The target was an archaeal alanine–tRNA ligase, the enzyme that attaches alanine to its transfer RNA. The sequence used may represent a single domain.

Target sequence: MHLRTSGGGSGGAVERDGVRYIILEGSGDLRNLQGMAAELTRDASQPTVAVLGSRDDGGKLLVSLTEDSLASERHEASEVLSAISGHIGGSGGGSPTIAQGGGSNPDGLDAALAAARTHLGLD

The site combined the target's extended N-terminal segment and a glycine-rich loop with a neighbouring surface of strands and helices. An 89-residue minibinder met it mainly through its third to sixth strands.

Starting binder sequence: SITRSFANGGFSISVTMPDGVKIEVFVFNFKDADGDPVLAIVVRIDGLPALQFVIKKTEKVRVVENDDYKVTLTPDFDNETVDIKIEEQ

This is the structural model for those sequences.
């Protein structure tokens, strides 16, 4: 009884060893990124790492992991954020499962998201 | 059907069907690697794993369905709106 869609594939998600990785730039403020990340990482049956960024109100980054799952066993949100936040000229913090930061260089967002892919072993 | 704007980042809707099943659609205004606008969508039916996908600006309509329900999303990226229709089948 699974949902299916008429459109194309996963929509930018990469699955590796039982963990789904979603790395996207969003529109809007940090609250919008938090809302999306919460829905993406909600289900322990679908372990997920989400890295979301925005340049609409300065450079913003959010890293979220599904709690109590392969995602949170394999990765730490604060470590991923630390590896990429320098690209937007900033810093941030959080917990092992959710971390966020901001910076003065929103033009570095593409580089930050590319660095996230490299840190997570996706390229 | 319901039409909503995603200009300010996104929204969600929730419909409880006559049989008591809740269907939620989350819409997020995102960009792909080329900087083109996309909608990141999550569809959740109570008791089932969520389906996540992206709608690109070149798509006129997207259908999400199972044997019992059909969700039709019709984006208008020029006006930054999407029409969402939820129906039994």
């Amino acid at each position: 009884m699974h949902l299916r869609t008429s459109g194309g594939g996963s929509g930018g998600a990469v699955e590796r060893d039982g963990v789904r990785y979603i790395i996207l730039e969003g529109s809007g403020d940090l609250r919008n990124l938090q809302g999306m990340a919460a829905e993406l990482t909600r289900d322990a049956s679908q372990p997920t790492v989400a890295v979301l960024g925005s340049r609409d109100d300065g450079g913003k980054l959010l890293v979220s992991l599904t709690e109590d799952s392969l995602a949170s066993e394999r990765h730490e949100a604060s470590e991923v954020l630390s590896a990429i936040s320098g690209h937007i000229g900033g810093s941030g913090g959080g917990s092992p499962t959710i971390a966020q930061g901001g910076g003065s260089n929103p033009d570095g967002l593409d580089a930050a998201l590319a660095a996230a892919r490299t840190h997570l072993g996706l390229d | 059907s319901i039409t909503r704007s995603f200009a300010n980042g996104g929204f969600s809707i929730s419909v409880t069907m006559p049989d008591g099943v809740k269907i939620e659609v989350f819409v997020f205004n995102f960009k792909d690697a080329d900087g083109d606008p996309v909608l990141a969508i999550v569809v959740r039916i109570d008791g089932l794993p969520a389906l996540q996908f992206v709608i690109k600006k070149t798509e006129k309509v997207r259908v999400v369905e199972n044997d019992d329900y059909k969700v039709t999303l019709t984006p208008d990226f020029d006006n930054e709106t999407v029409d969402i229709k939820i129906e039994e089948q």

Every structure and every verdict on binding described here came from computation, with no experimental measurement behind it.

## Step 1: Phenylalanine 28 to valine

In the binder's third strand, Phe28 rested against target Gly35 and Met36. With valine there, predicted binding was weaker, and the edit was dropped. No reliable binding pose emerged, perhaps because the short side chain could not fill the ring's space.

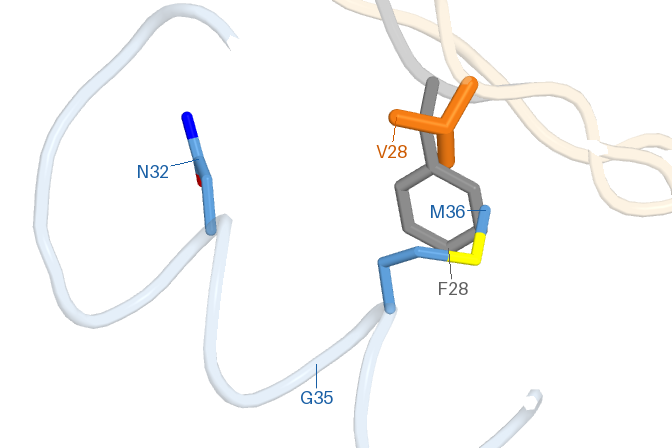
Phenylalanine 28 to valine, with the old side chain gray, the new one orange, and target Asn32, Gly35 and Met36 blue. These views use one predicted model apiece and draw its polar contacts as dashes; the text follows the consensus of the predictions, so the two can differ.

## Step 2: Lysine 56 to glutamate

The binder's loop residue Lys56 had no stable contact with the target. Reversing its charge had an essentially neutral predicted effect, so the starting design stayed. Glutamate likewise found no lasting partner.

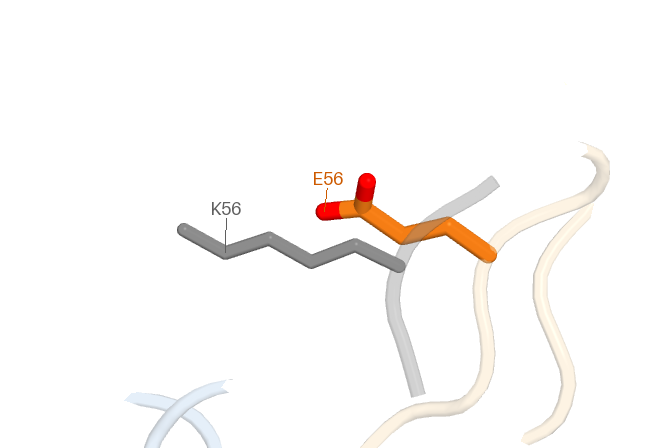
Lysine 56 to glutamate, with no target residue near enough to draw.

## Step 3: Alanine 33 to leucine

Ala33, in a binder loop, made no consistent target contact. The leucine variant outperformed the start by a wide margin in silico and became the best design so far.

Leucine reached target Leu113 and Arg117, probably burying nonpolar surface on a helix beyond alanine's reach. Binder Phe28 and Phe30 also gained packing on target Leu40, and binder Val38 on target Leu24. In exchange, binder Asn29 lost its hydrogen bonds to target Ser27, and binder Gln52 left target Leu40.

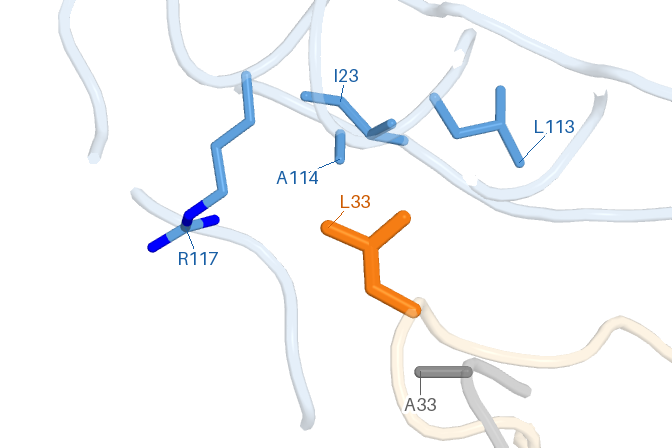
Alanine 33 to leucine, beside target Ile23, Leu113, Ala114 and Arg117.

## Step 4: Lysine 56 to glutamate

In the binder carrying Leu33, Lys56 grazed target Gly11 and Gly12. Glutamate made predicted binding stronger and was carried forward. It settled against target Gly11, while binder Gln52 regained target Leu40. The contrast with step 2 suggested that the edit helped only once this loop lay within reach of the target.

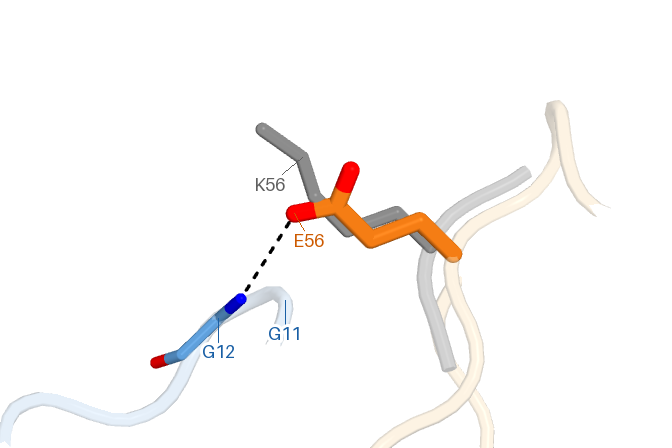
Lysine 56 to glutamate, beside target Gly11 and Gly12.

## Step 5: Leucine 51 to phenylalanine

Leu51, in the binder's fifth strand, lay against target Leu3, Arg4 and Thr5. The predicted effect of phenylalanine was strongly negative, and leucine stayed. The ring touched target Met1 instead and the whole pose shifted, suggesting that it was too bulky for leucine's niche.

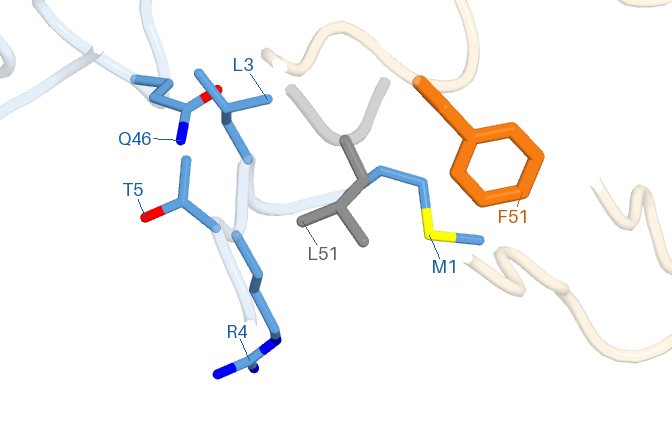
Leucine 51 to phenylalanine, with target Met1, Leu3, Arg4, Thr5 and Gln46.

## Step 6: Alanine 40 to phenylalanine

From the binder's fourth strand, Ala40 only brushed target Leu40. Predicted binding with phenylalanine was much weaker than for the best design so far, and the edit was discarded. The variant could not be placed reliably, possibly because the ring crowded the interface.

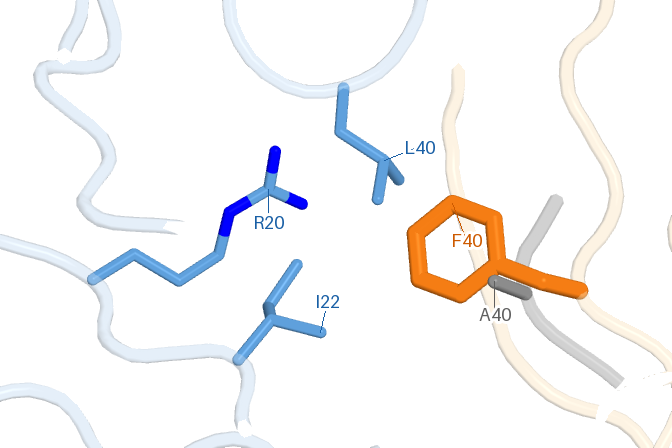
Alanine 40 to phenylalanine, with target Arg20, Ile22 and Leu40.

## Step 7: Phenylalanine 28 to isoleucine

Binder Phe28 now spanned target Met36, Glu39 and Leu40. Isoleucine underperformed severely in silico and was rejected. It retained only Met36 of those partners. As with valine, a branched hydrophobic side chain seemed unable to replace a broad, flat ring.

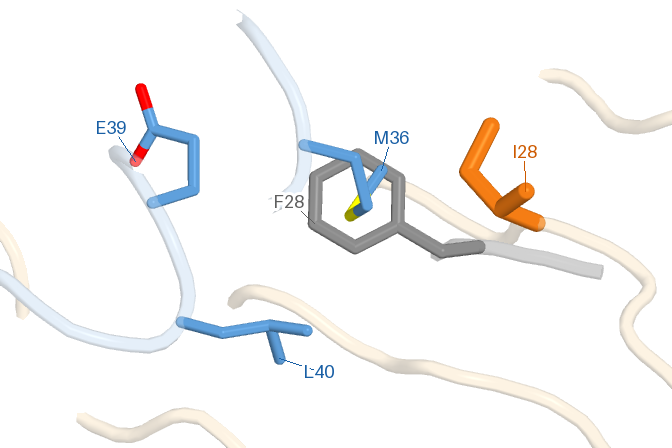
Phenylalanine 28 to isoleucine, with target Met36, Glu39 and Leu40.

## Step 8: Glutamate 65 to glutamine

Glu65, in the binder's sixth strand, shared a backbone hydrogen bond with target Arg4. Glutamine left predicted binding about the same and was not adopted. The bond persisted, as expected of one between main-chain atoms.

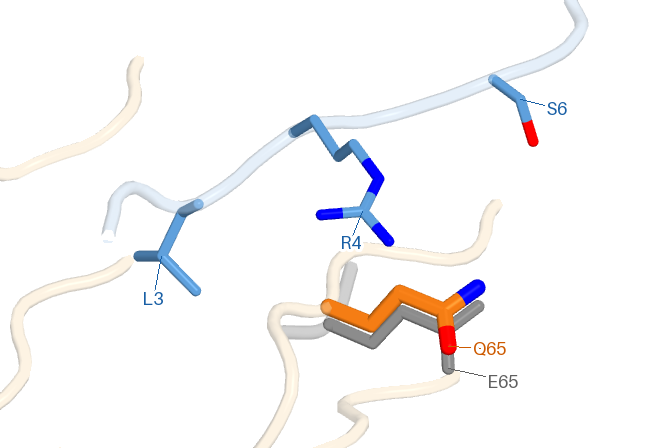
Glutamate 65 to glutamine, with target Leu3, Arg4 and Ser6.

## Step 9: Glutamine 52 to phenylalanine

Gln52, in the binder's fifth strand, touched target Arg20, Leu40 and Gln46. Its side chain hydrogen-bonded to Arg20 and the Leu40 backbone, and its own backbone to Gln46. Phenylalanine gave far weaker predicted binding and was set aside.

The ring packed against target Ile22, Met36 and Leu40, but those hydrogen bonds were gone. Nonpolar contact apparently could not repay their loss.

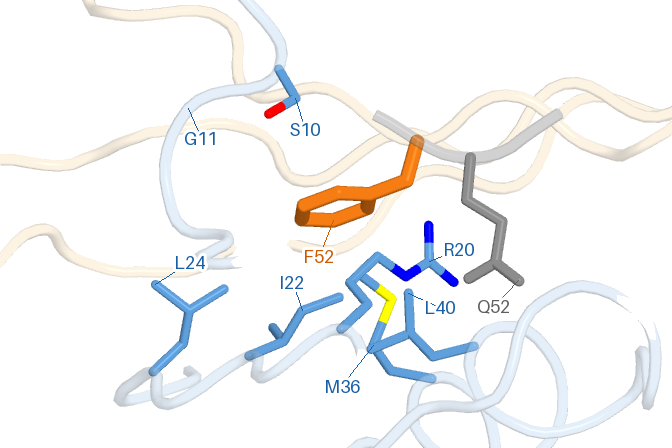
Glutamine 52 to phenylalanine, with target residues including Arg20, Ile22, Met36 and Leu40.

## Step 10: Phenylalanine 28 to tyrosine

This edit added a hydroxyl to the binder ring covering target Met36, Glu39 and Leu40. Its predicted effect was sharply negative, so phenylalanine remained. Of the three, tyrosine touched only Met36. Together with valine and isoleucine, it pointed to a site selective for phenylalanine's particular shape and nonpolar tip.

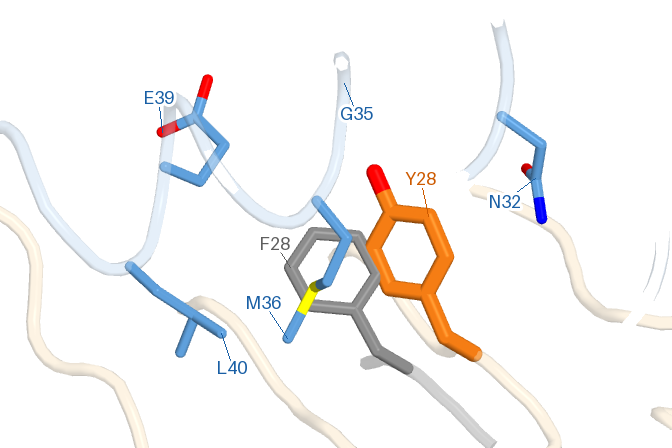
Phenylalanine 28 to tyrosine, with target Asn32, Gly35, Met36, Glu39 and Leu40.

## Step 11: Asparagine 66 to phenylalanine

Asn66, in the binder's sixth strand, touched target Met1 and Leu3 and hydrogen-bonded to the Met1 backbone. In silico, phenylalanine greatly underperformed, and it was dropped. No dependable pose was found, perhaps because the ring obstructed the target's N-terminus.

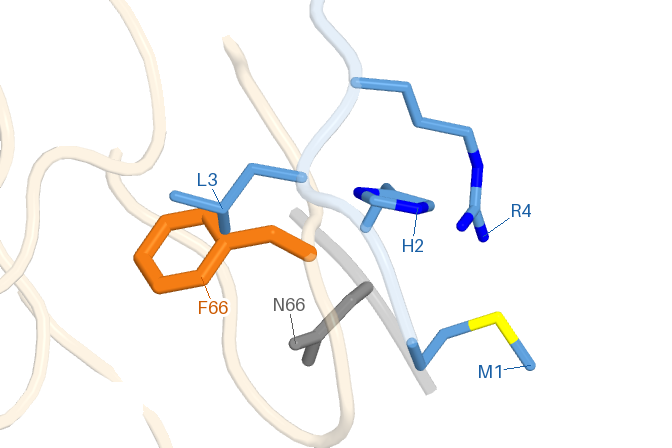
Asparagine 66 to phenylalanine, overlaid on the earlier pose, with target Met1, His2, Leu3 and Arg4.

## Step 12: Asparagine 66 to aspartate

The same binder residue, beside target Met1 and Leu3, received a charged side chain of similar shape. Predicted binding scarcely changed, and asparagine stayed. Aspartate kept only the packing on Met1, suggesting that size mattered more than the hydrogen bond.

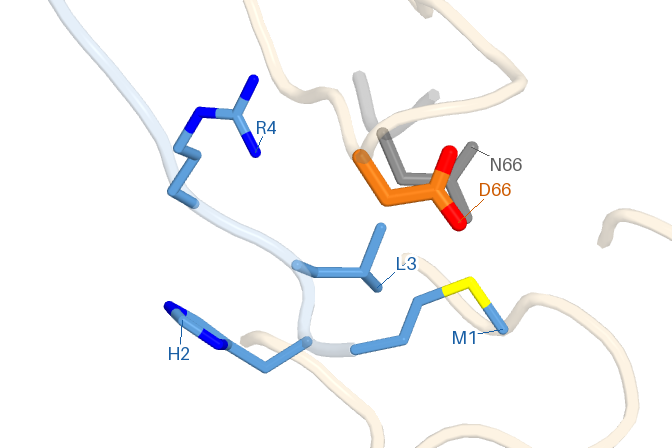
Asparagine 66 to aspartate, with target Met1, His2, Leu3 and Arg4.

## Step 13: Aspartate 32 to glycine

Asp32, ending the binder's third strand, made glancing contact with target Leu24. Glycine had a large negative predicted effect and was rejected. The local contact was unchanged and did not explain this. Added backbone flexibility may have unsettled the strand, whose Phe28 and Phe30 both lost target Leu40.

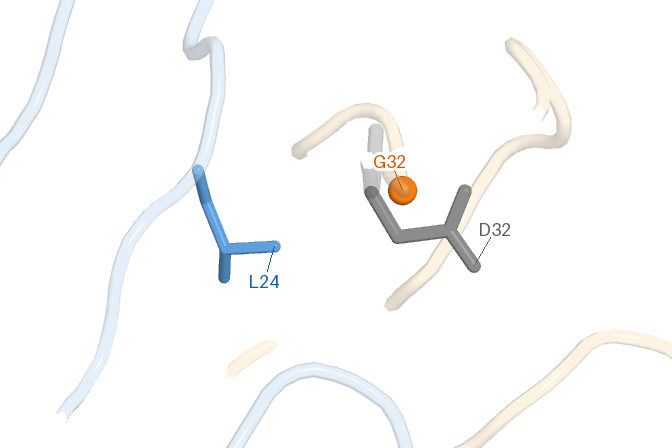
Aspartate 32 to glycine, beside target Leu24.

## Step 14: Alanine 40 to glutamate

Binder Ala40, just skimming target Leu40, was exchanged for a longer, charged residue. The variant underperformed in silico and was not kept. Glutamate did reach target Leu24 and Leu40, but burying a charge among leucines was probably costly. Like the phenylalanine result, this suggested a space suited to a small side chain.

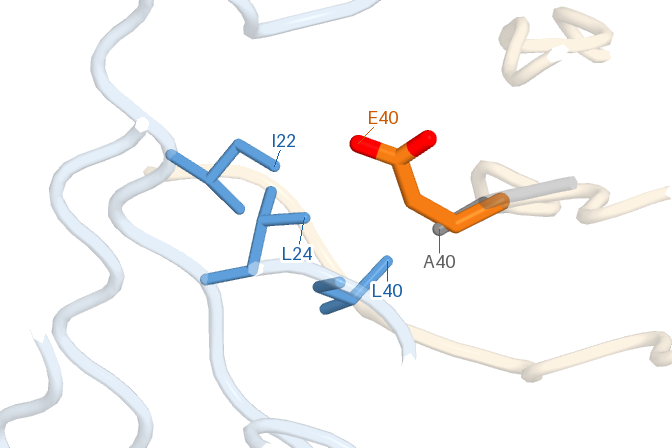
Alanine 40 to glutamate, with target Ile22, Leu24 and Leu40.

## Step 15: Lysine 31 to aspartate

Lys31, in the binder's third strand, paired backbone to backbone with target Glu25. Aspartate made predicted binding weaker, so lysine remained. The hydrogen bond survived, but two negative side chains now lay close together and probably repelled each other.

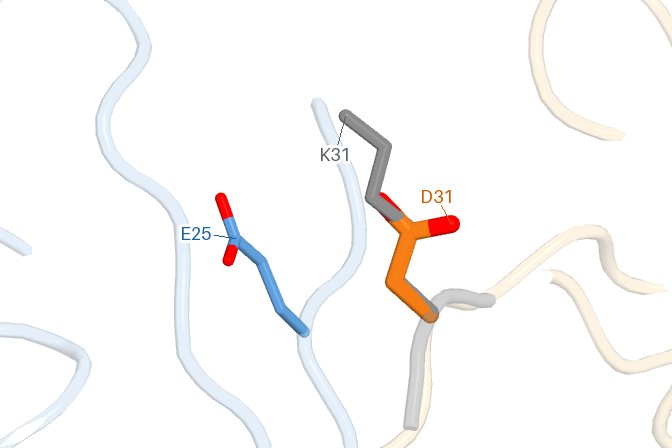
Lysine 31 to aspartate, beside target Glu25.

## Step 16: Glutamate 65 to methionine

Binder Glu65, linked through its backbone to target Arg4, was given a nonpolar side chain. Methionine roughly matched the best design so far in silico and was not retained. The bond again held, and the side chain appeared to matter little.

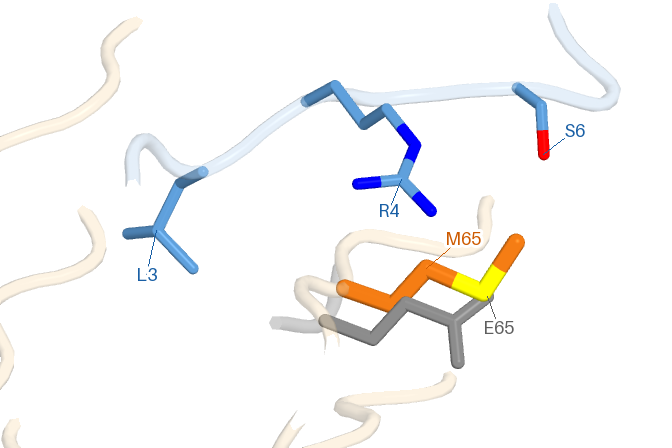
Glutamate 65 to methionine, with target Leu3, Arg4 and Ser6.

## Step 17: Aspartate 67 to isoleucine

The binder's loop residue Asp67 lightly touched target Arg4. For isoleucine the predicted effect was about neutral, and aspartate stayed. New packing on target Met1 brought no evident benefit, perhaps because a chain end offers little firm surface.

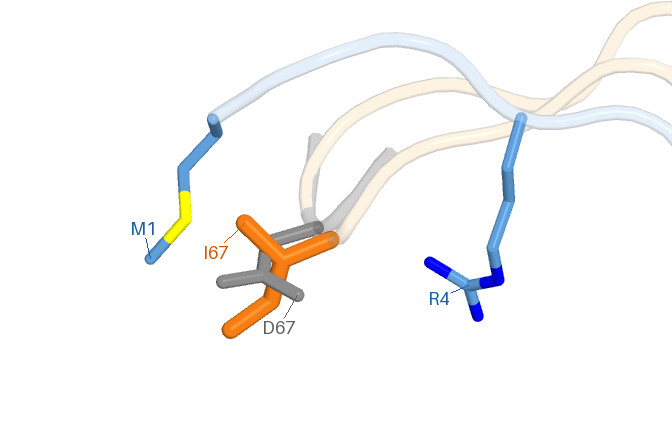
Aspartate 67 to isoleucine, with target Met1 and Arg4.

## Step 18: Phenylalanine 30 to tyrosine

Phe30, in the binder's third strand, nestled among target Leu24, Glu25, Gly26, Met36, Leu40 and Leu52. Predicted binding was far weaker with tyrosine, which was discarded.

The ring kept every partner except Leu40, while binder Phe28 lost target Glu39 and Leu40. The hydroxyl probably fitted poorly in this largely hydrophobic pocket and disturbed the neighbouring packing.

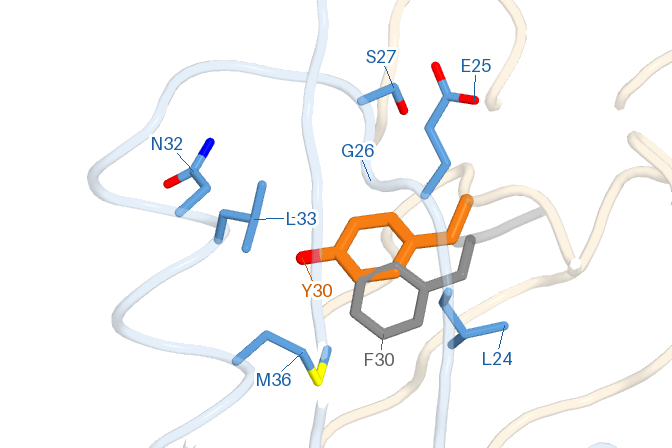
Phenylalanine 30 to tyrosine, with target residues including Leu24, Glu25, Gly26 and Met36.

## Step 19: Glycine 9 to arginine

Gly9, in a binder loop, scarcely reached target Ser27. The predicted effect of arginine was positive, and the edit was kept. Its long side chain lay against target Ser27, Gly28 and Asn32, plausibly extending the interface over a polar rim.

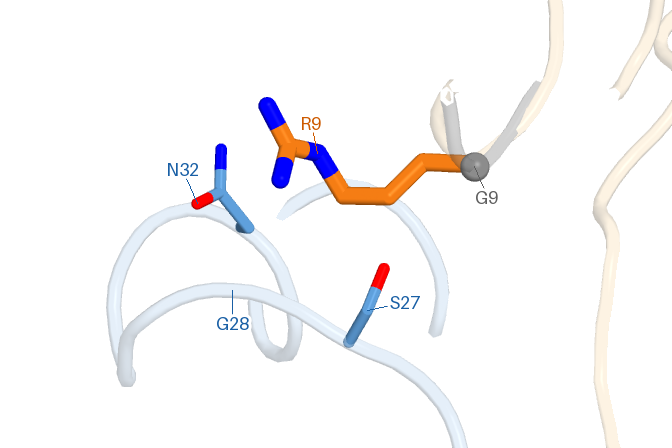
Glycine 9 to arginine, with target Ser27, Gly28 and Asn32.

## What the predictions favored

The best design overall combined alanine 33 to leucine, lysine 56 to glutamate and glycine 9 to arginine. Its modelled interface was confident, and its predicted binding was far stronger than the start's.

Final binder sequence: SITRSFANRGFSISVTMPDGVKIEVFVFNFKDLDGDPVLAIVVRIDGLPALQFVIEKTEKVRVVENDDYKVTLTPDFDNETVDIKIEEQ

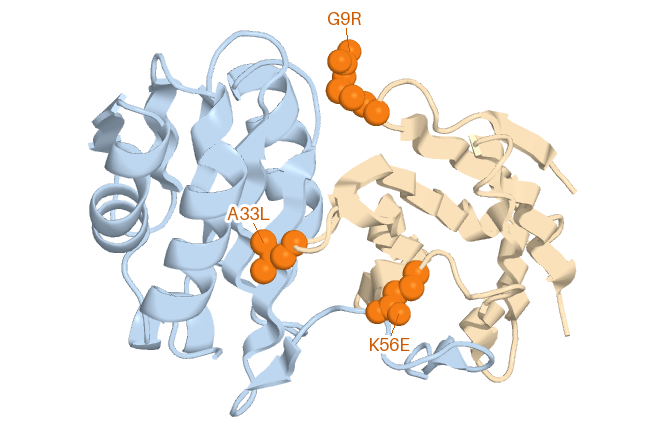
The final complex, with the target pale blue, the binder pale orange and the side chains that differ from the start as orange spheres.

The predictions favored preserving the binder's strands and adding contacts from its loops. Binder Phe28 and Phe30 supplied unsubstituted rings around target Met36 and Leu40. Binder Leu51 fitted the target's N-terminal segment, and binder Gln52 provided a network of hydrogen bonds. Binder Arg44 formed salt bridges with target Glu39 and Asp43, although no edit tested it.

In the binder's loops, the predictions favored hydrophobic leucine at 33, long, polar arginine at 9 and, once that leucine was present, glutamate at 56. Binder positions 65 and 67 tolerated the edits tried, while 66 suited a compact polar residue. The predictions argued against bulky rings at binder positions 40, 51, 52 and 66, hydroxyls on the rings at 28 and 30, branched aliphatic residues at 28, negative charge at 31 or 40, and glycine at 32.